Side-chain changes at an antibody interface with an SsgA family protein

The starting design is an antibody Fv that sits against the strands and adjoining loops of an SsgA family sporulation and cell division regulator from Streptomycetaceae, mostly through its heavy chain. All structures here are models, and each change in binding is a computational prediction that no measurement has confirmed.

Target sequence: MRQSTLALRITYRVSFSFSLRLNCELSYRTDDPLAVTLLIGRTGLRPVRWVFGRDLLAEGMAARCGDGEVVIWPSRADGDGPAHFCLRIGDARTALFEIPAAPVAAWLDGTYAMVPRGTELEGADWNRLLQLAE

Starting design: VH: EVQLQQSGPDLVKPGASVKISCKTSGYTFTNLIIHWVKQSHGKSLEWIGGIFPRFGVASYNQKFKDKATMTVDKSSSTGYMELRSLTSEDSAVYYCTRGRGGHYGGDIALYWGQGTLVTVSS VL: DIQMTQTTSSLSASLGDRVTITCSASQGVSYLVNWYQQKPDGTVKLLIYYTSNLQSGVPSRFSGSGSGTDYSLTISNLEPEDIATYYCQQNYNSPQTFGGGTKLEIK

Co-folded model of the target and the binder:
Amino acid sequence: MRQSTLALRITYRVSFSFSLRLNCELSYRTDDPLAVTLLIGRTGLRPVRWVFGRDLLAEGMAARCGDGEVVIWPSRADGDGPAHFCLRIGDARTALFEIPAAPVAAWLDGTYAMVPRGTELEGADWNRLLQLAE
Amino acid sequence: EVQLQQSGPDLVKPGASVKISCKTSGYTFTNLIIHWVKQSHGKSLEWIGGIFPRFGVASYNQKFKDKATMTVDKSSSTGYMELRSLTSEDSAVYYCTRGRGGHYGGDIALYWGQGTLVTVSS
Amino acid sequence: DIQMTQTTSSLSASLGDRVTITCSASQGVSYLVNWYQQKPDGTVKLLIYYTSNLQSGVPSRFSGSGSGTDYSLTISNLEPEDIATYYCQQNYNSPQTFGGGTKLEIK
């Protein structure tokens, strides 16, 4: 099992005039190769943890893409700032995050070098996977 | 019923610090942002900043970033604001507020504490 | 910072009057304007959010309107409990800012 992590600061957009800068971590594990994990608040507080598709993140950074309670789309800050993408998480009361695109894109490229797209389930135990799905 | 109960008035000396408390009840403390607002005598209201209790993370009006420090204590459902290096210009009433909640409503001040008078002696 | 200007600092009116309080922004604020009432004892409450939405529990004699840079709060039938100072606030850009207030008195 190999793991890749990216520590970064993201913006929690509460309203047009109010936002918070949060420390978070993206992680990828080769023993869960279809997913990425976003962990918010890792510095000694009860963290919030979200798991979603690696391909969803990659596709959403290029064009709006949603998987139920997770929607990702590309955006720019005030046109002067570096490119970012938006992540909307939640069911009835959603949370909106603005995330810098460049470091995440580089990190994702690294994860795809570890486990290439379309090879994630090579060597998978299909009998075990079908049992879990049932 | 939502309530925000602030600490009582303080008379303090120049150069000292003061810490104002805002004890909350009637809602889940970690779910909603607490803001702080200054009202100088006979003057308008000024937004100081807001803190999200779930993460203990704050965002400040640039004017106040070197003056104020907001913190929270989850176990007592209490927010705090410390003002340092006090001068007469810091004499004011300070309010804590809780946002209205919901999407994009986190900085509409729906609930207000009763205010805390801080007087910096000359 | 967006400056919010309430040019009338004090206003006198009779019971039953229709009163309009105005607020101008230094740039367009896209309807993201709130109104607060501060009673003489210092108690503050939200009246109107986002230009025209009446907060629950606020009497229907209060209303708000405006667009672009110009916003107003109207009290259609002034009552004794309306003696207060009224503040506008913009939530369009950080930092959120307040007007200087309009003190309403009964003559």

Residues are numbered sequentially along each chain, without an antibody numbering scheme. Heavy-chain Ile33, His35, Trp47 and Ser59 gather around target Phe18. In CDR-H2, heavy-chain Phe52, Phe55 and Val57 cover a largely nonpolar surface that includes target Tyr12, Leu20, Leu22, Ile40 and Val48. Heavy-chain Asp107 hydrogen-bonds to target Ser15 and Ser17, while the light chain meets target Phe16 and Ser17. Each step mutates the reference, meaning the best design so far, and is compared with it.

The first step, heavy-chain Phe55 to Leu, leaves predicted binding about the same. The ring lies against target Leu22, Ile40, Gly41 and Val48, whereas leucine retains only Leu22. Heavy-chain Tyr104 gains target Phe16, and heavy-chain Ile33 loses target Val14. A smaller nonpolar side chain appears adequate here, but the reference keeps Phe55.

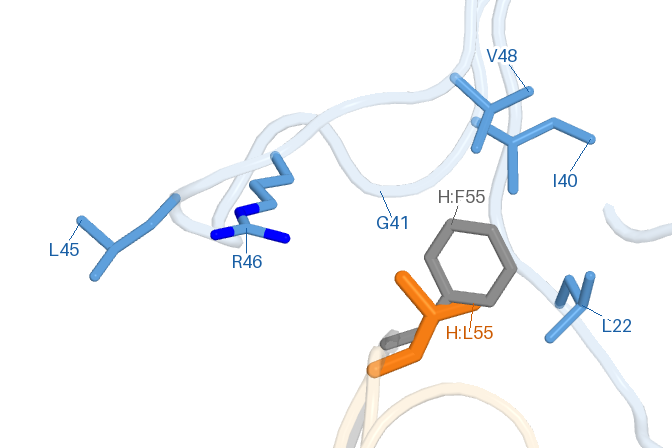
Heavy-chain Phe55 to Leu near target Leu22, Ile40 and Val48, with the old side chain in gray, the new one in orange and target residues in blue. Dashes in these pictures mark polar contacts in a single prediction; the text goes by what most predictions agree on, which may be fewer bonds.

Heavy-chain Phe55 to Asp is predicted to impair binding severely. The variant cannot be placed reliably on the target, so its contacts are unknown. A carboxylate among the hydrocarbon side chains that surround the ring would probably give up water without finding a polar partner.

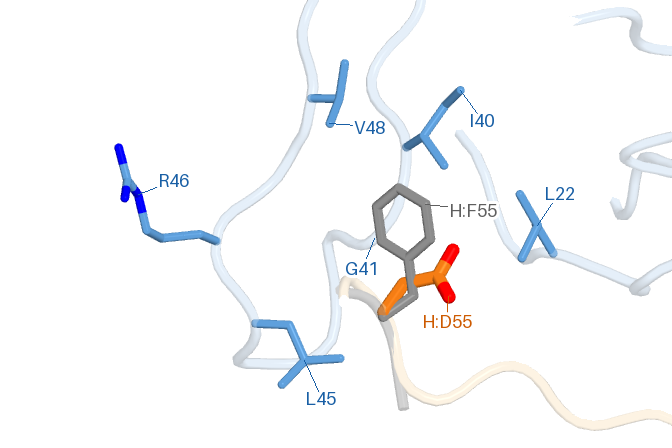
Heavy-chain Phe55 to Asp, overlaid on the reference pose, near target Leu22, Ile40 and Val48.

With heavy-chain Tyr104 changed to Phe, the prediction is essentially level. This CDR-H3 ring still rests against target Ser15 and now also reaches Leu96. The hydroxyl seems dispensable, although removing it brings no clear gain, and tyrosine stays.

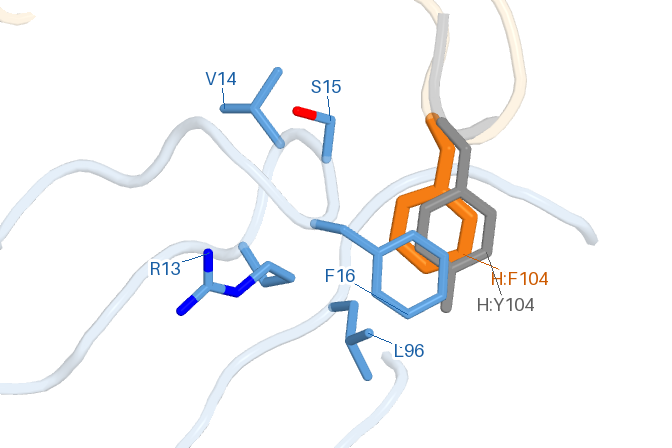
Heavy-chain Tyr104 to Phe beside target Ser15 and Leu96.

Light-chain Gln96 to Asn gives a far poorer predicted binder. The glutamine, in CDR-L3, only grazes target Ser17 and Phe18, yet shortening it by a methylene leaves the docking uncertain. Such faint contacts do not explain so large an effect.

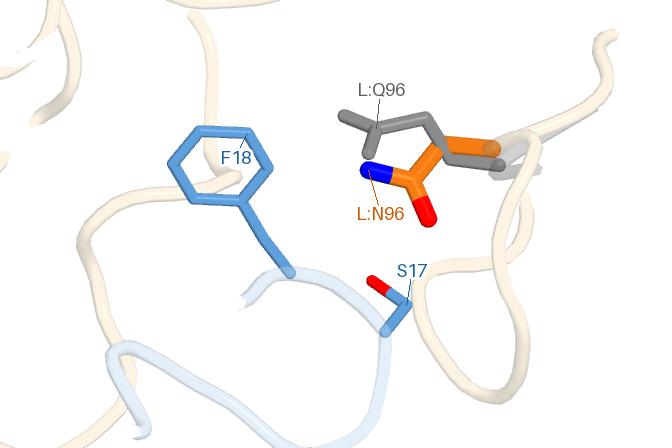
Light-chain Gln96 to Asn, overlaid on the reference pose, near target Ser17 and Phe18.

Replacing heavy-chain Ser59 with Tyr puts the design far behind in the prediction. Serine fits against target Phe18, while the tyrosine variant has no dependable placement. The likely difficulty is space, since several binder side chains already surround Phe18.

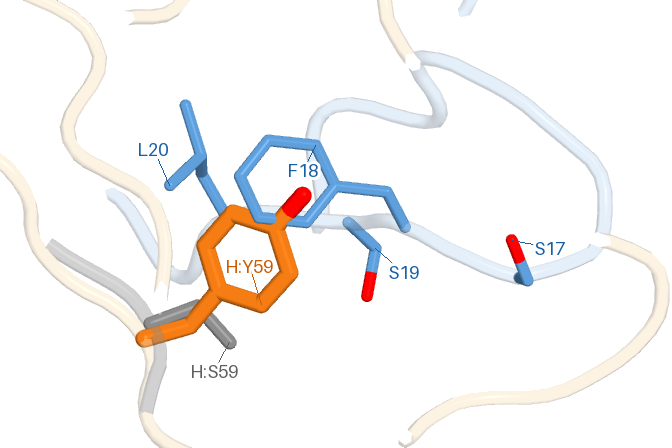
Heavy-chain Ser59 to Tyr, overlaid on the reference pose, near target Phe18, Ser19 and Leu20.

Heavy-chain Arg54 to Ser is predicted to impair binding greatly. The arginine, in CDR-H2, just brushes target Leu45 and Val48, and with serine the model no longer settles on an arrangement. A long side chain may offer some cover to this nonpolar edge, though the contacts are too light to account for the whole loss.

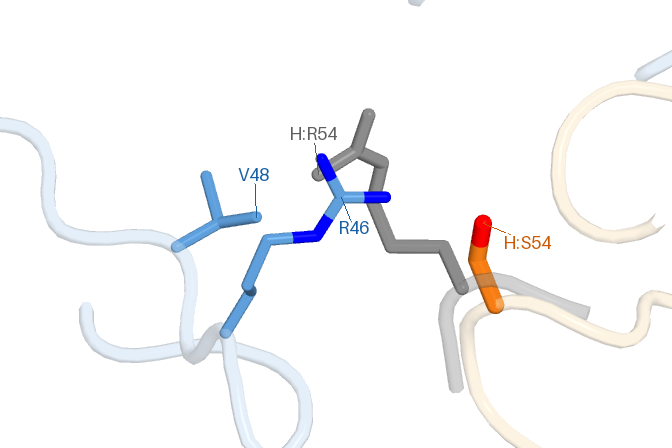
Heavy-chain Arg54 to Ser near target Arg46 and Val48.

Heavy-chain Arg54 to Phe is predicted to improve binding. Where arginine skims the surface, the ring lies against target Arg42 and Val48. Heavy-chain Phe55 gains target Tyr12 and loses Gly41, and heavy-chain Lys74, in the framework, forms a hydrogen bond to the backbone of target Thr43. A flat, uncharged ring plausibly suits both the valine and the long arginine side chain. This variant becomes the reference.

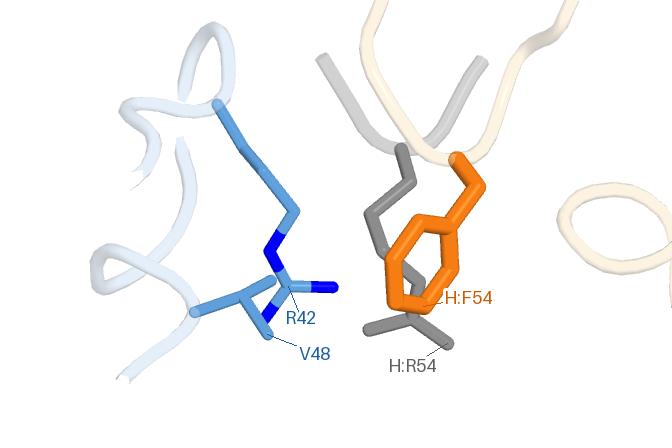
Heavy-chain Arg54 to Phe with target Arg42 and Val48.

Changing the new heavy-chain Phe54 to Leu yields a poorer predicted binder. Leucine holds no consistent contact with the target, and the bond from heavy-chain Lys74 to target Thr43 disappears, although heavy-chain Phe55 picks up target Val48. Nonpolar character alone seems insufficient without the reach and broad face of the ring, so Phe54 is retained.

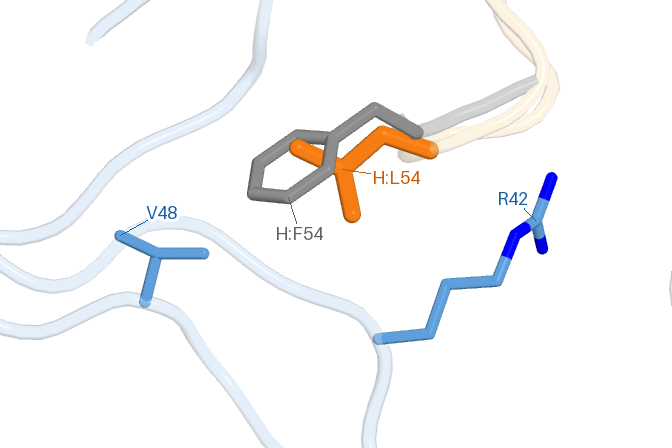
Heavy-chain Phe54 to Leu with target Arg42 and Val48.

Heavy-chain Phe52 to Leu makes little difference to predicted binding. Leucine meets target Tyr12 and Leu20 just as the ring does, while heavy-chain Ile33 loses target Val14. This site apparently accepts either aromatic or aliphatic bulk, and the reference is unchanged.

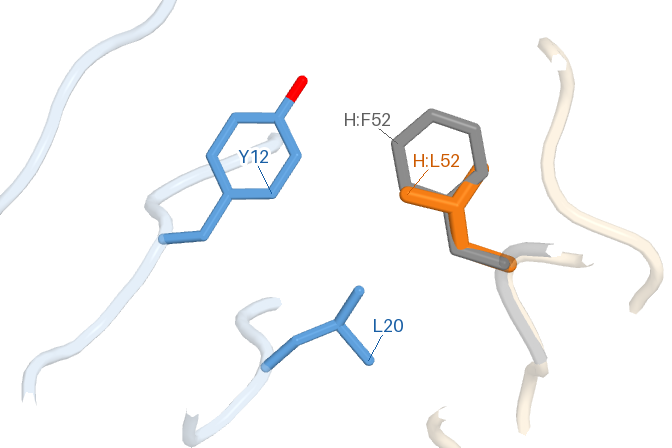
Heavy-chain Phe52 to Leu against target Tyr12 and Leu20.

Heavy-chain Ile33 to Val, in CDR-H1, comes out ahead in the prediction. Isoleucine touches target Val14 and Phe18, and valine keeps only Phe18 in this model. The contacts show no obvious source for the gain, but a smaller branched side chain may fit more easily in a tight space. Val33 joins Phe54 in the reference.

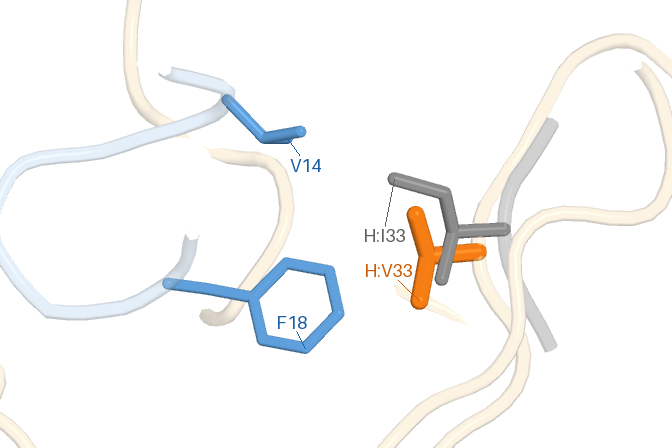
Heavy-chain Ile33 to Val beside target Val14 and Phe18.

Heavy-chain Phe55 to Asn makes a much poorer predicted binder. In the current reference, the phenylalanine contacts target Tyr12, Leu22, Ile40 and Arg42, and its backbone hydrogen-bonds to Thr43. With asparagine, no trustworthy complex emerges. Because this side chain is neutral, the earlier result with aspartate probably reflects polarity rather than charge alone.

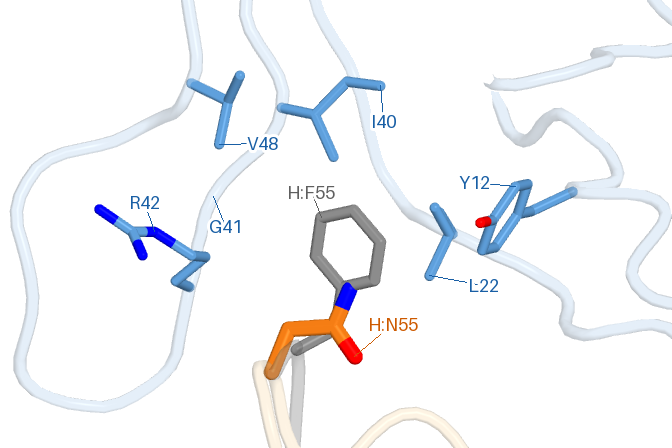
Heavy-chain Phe55 to Asn, overlaid on the reference pose, near target Tyr12, Leu22, Ile40 and Arg42.

Substituting Thr for heavy-chain Val57 is predicted to impair binding. Both side chains lie against target Leu20 and Leu22, and the variant even adds contacts from heavy-chain Lys74 to target Leu45 and from light-chain Ser94 to target Ser17. Threonine has nearly the shape of valine, so the cost most likely comes from placing a hydroxyl against the leucines. Valine stays.

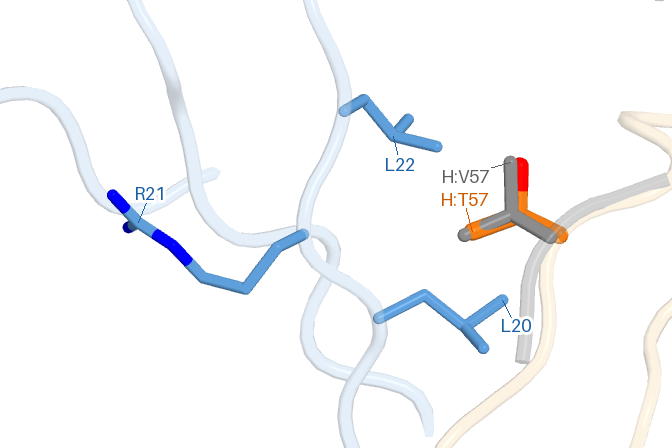
Heavy-chain Val57 to Thr beside target Leu20 and Leu22.

The prediction hardly moves when light-chain Asn93 becomes Ser. Either residue makes only glancing contact with target Ser17, and elsewhere heavy-chain Lys74 meets target Leu45. This peripheral CDR-L3 position seems indifferent to the exchange, which is not carried forward.

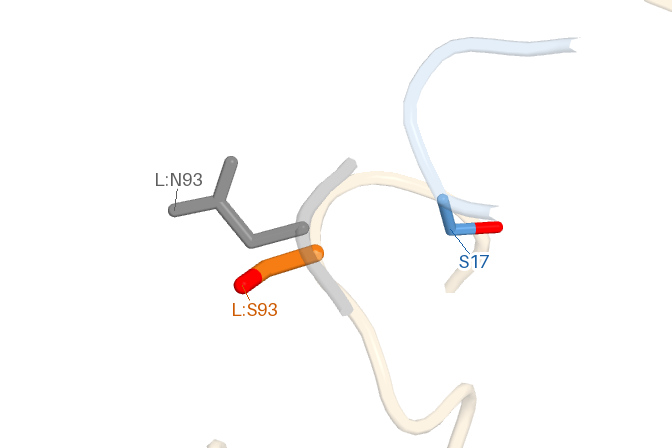
Light-chain Asn93 to Ser near target Ser17.

Heavy-chain Phe55 to Gln falls far behind in the prediction. The reference has the ring among target Tyr12, Leu22, Ile40 and Arg42, whereas the position of the variant on the target is uncertain. Glutamine's extra length over asparagine does not help. Taken with the tolerance of leucine in the starting design, this points to a need for a nonpolar side chain.

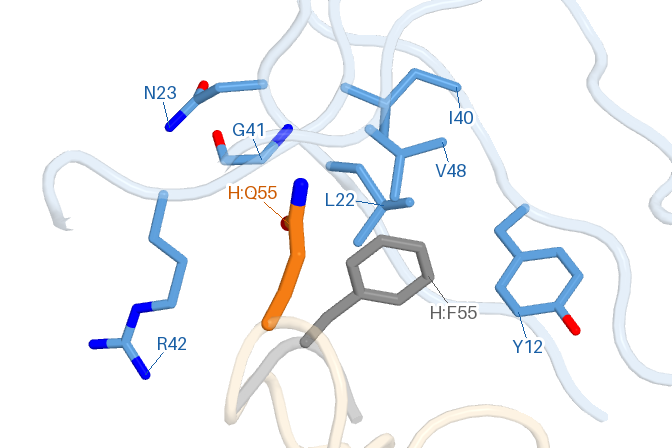
Heavy-chain Phe55 to Gln among target Tyr12, Leu22, Ile40 and Arg42.

For heavy-chain Val33 to Met, the prediction is a large impairment of binding. Methionine extends beyond target Phe18 to Val14 and Leu20, but the antibody shifts. Heavy-chain Phe54 and Phe55 both lose target Arg42, and Phe55 trades target Tyr12 for Gly41. Heavy-chain Tyr104 reaches target Arg13, and heavy-chain Gly106 forms a backbone hydrogen bond with target Val14, evidently without making up the loss. The longer side chain may push CDR-H2 out of its fit, consistent with valine outperforming isoleucine.

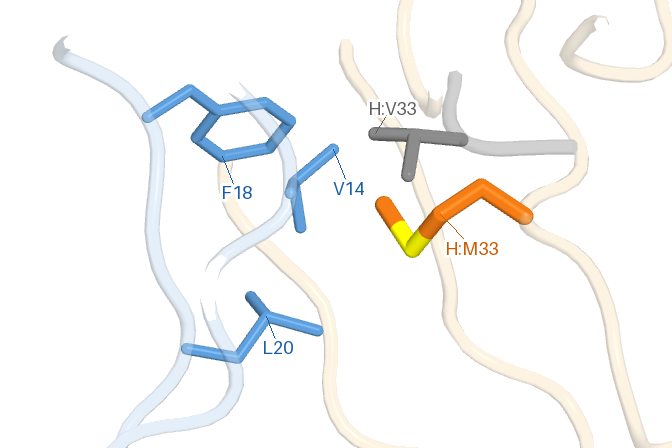
Heavy-chain Val33 to Met with target Val14, Phe18 and Leu20.

Heavy-chain Asp107 to Asn is a far poorer predicted binder than the reference. The aspartate, in CDR-H3, hydrogen-bonds to target Ser15 and Ser17, and the asparagine variant lacks a reliable binding arrangement. An amide is similar in size but loses the charge and replaces an acceptor oxygen with a donor group, which suggests that these serines are best served by a carboxylate.

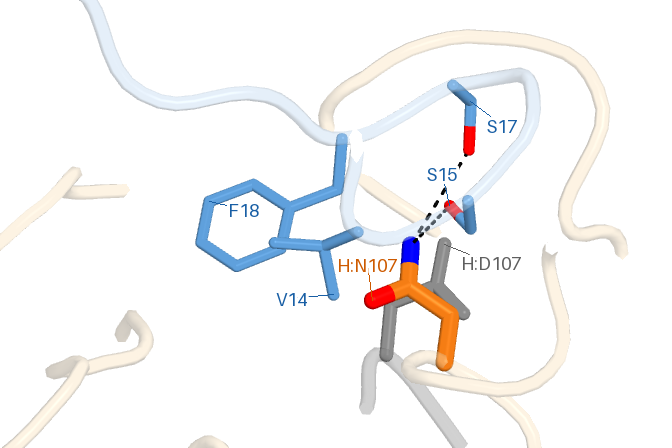
Heavy-chain Asp107 to Asn, overlaid on the reference pose, near target Ser15 and Ser17.

Heavy-chain Asn31 to Asp is predicted to improve binding, and the mutation is kept. The asparagine, in CDR-H1, has no persistent contact with the target, while aspartate comes just within reach of target Arg93. Heavy-chain Lys74 also gains target Leu45. Attraction between opposite charges is a reasonable explanation, although the contact is too slight to call a salt bridge.

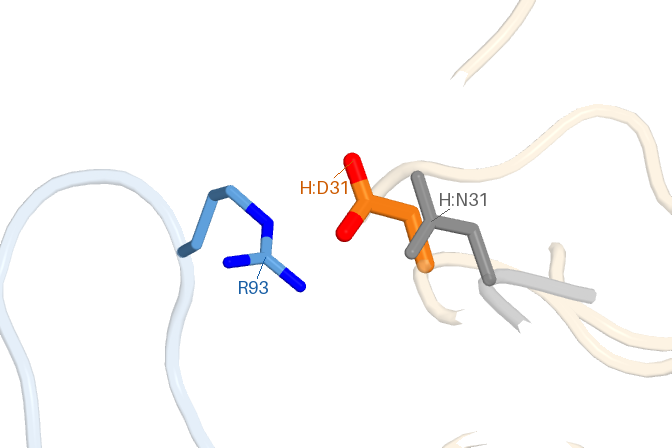
Heavy-chain Asn31 to Asp near target Arg93.

The best design overall combines heavy-chain Arg54 to Phe, Ile33 to Val and Asn31 to Asp with the original light chain. It is a far better predicted binder than the starting design, and its interface is modelled with confidence.

Final design: VH: EVQLQQSGPDLVKPGASVKISCKTSGYTFTDLVIHWVKQSHGKSLEWIGGIFPFFGVASYNQKFKDKATMTVDKSSSTGYMELRSLTSEDSAVYYCTRGRGGHYGGDIALYWGQGTLVTVSS VL: DIQMTQTTSSLSASLGDRVTITCSASQGVSYLVNWYQQKPDGTVKLLIYYTSNLQSGVPSRFSGSGSGTDYSLTISNLEPEDIATYYCQQNYNSPQTFGGGTKLEIK

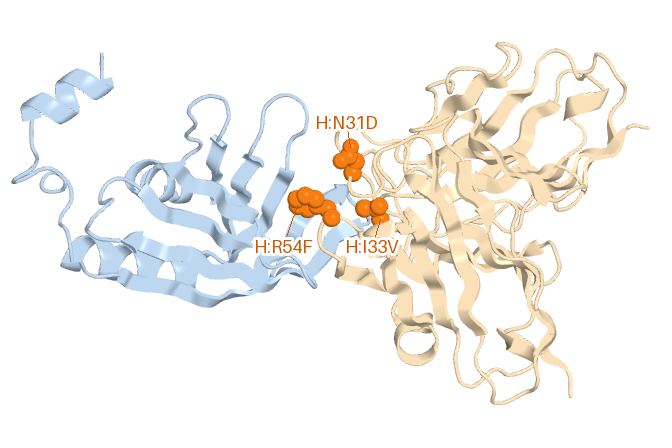
The final complex, with the target in pale blue, the antibody in pale orange and side chains that differ from the start as orange spheres.

Against this target, the predictions favor a nonpolar CDR-H2 surface spread over target Tyr12, Leu20, Leu22, Ile40, Arg42 and Val48. Heavy-chain position 54 does best with an aromatic ring, positions 52 and 55 accept phenylalanine or leucine, and position 57 prefers valine to threonine. In the final model, the backbone of this loop also hydrogen-bonds to target Arg42 and Thr43. Around target Phe18, compact side chains are favored alongside heavy-chain His35 and Trp47: valine at position 33, which also touches target Val14 in the final model, and serine at position 59.

The favored acidic residues are heavy-chain Asp107, facing target Ser15 and Ser17, and heavy-chain Asp31, near target Arg93. Light-chain Gln96 is best left in place despite its faint contacts, while heavy-chain position 104 and light-chain position 93 tolerate the conservative exchanges tried. The predictions argue against polar side chains at heavy-chain positions 55 and 57, a small one at 54, added bulk beside target Phe18 and loss of the carboxylate at heavy-chain position 107.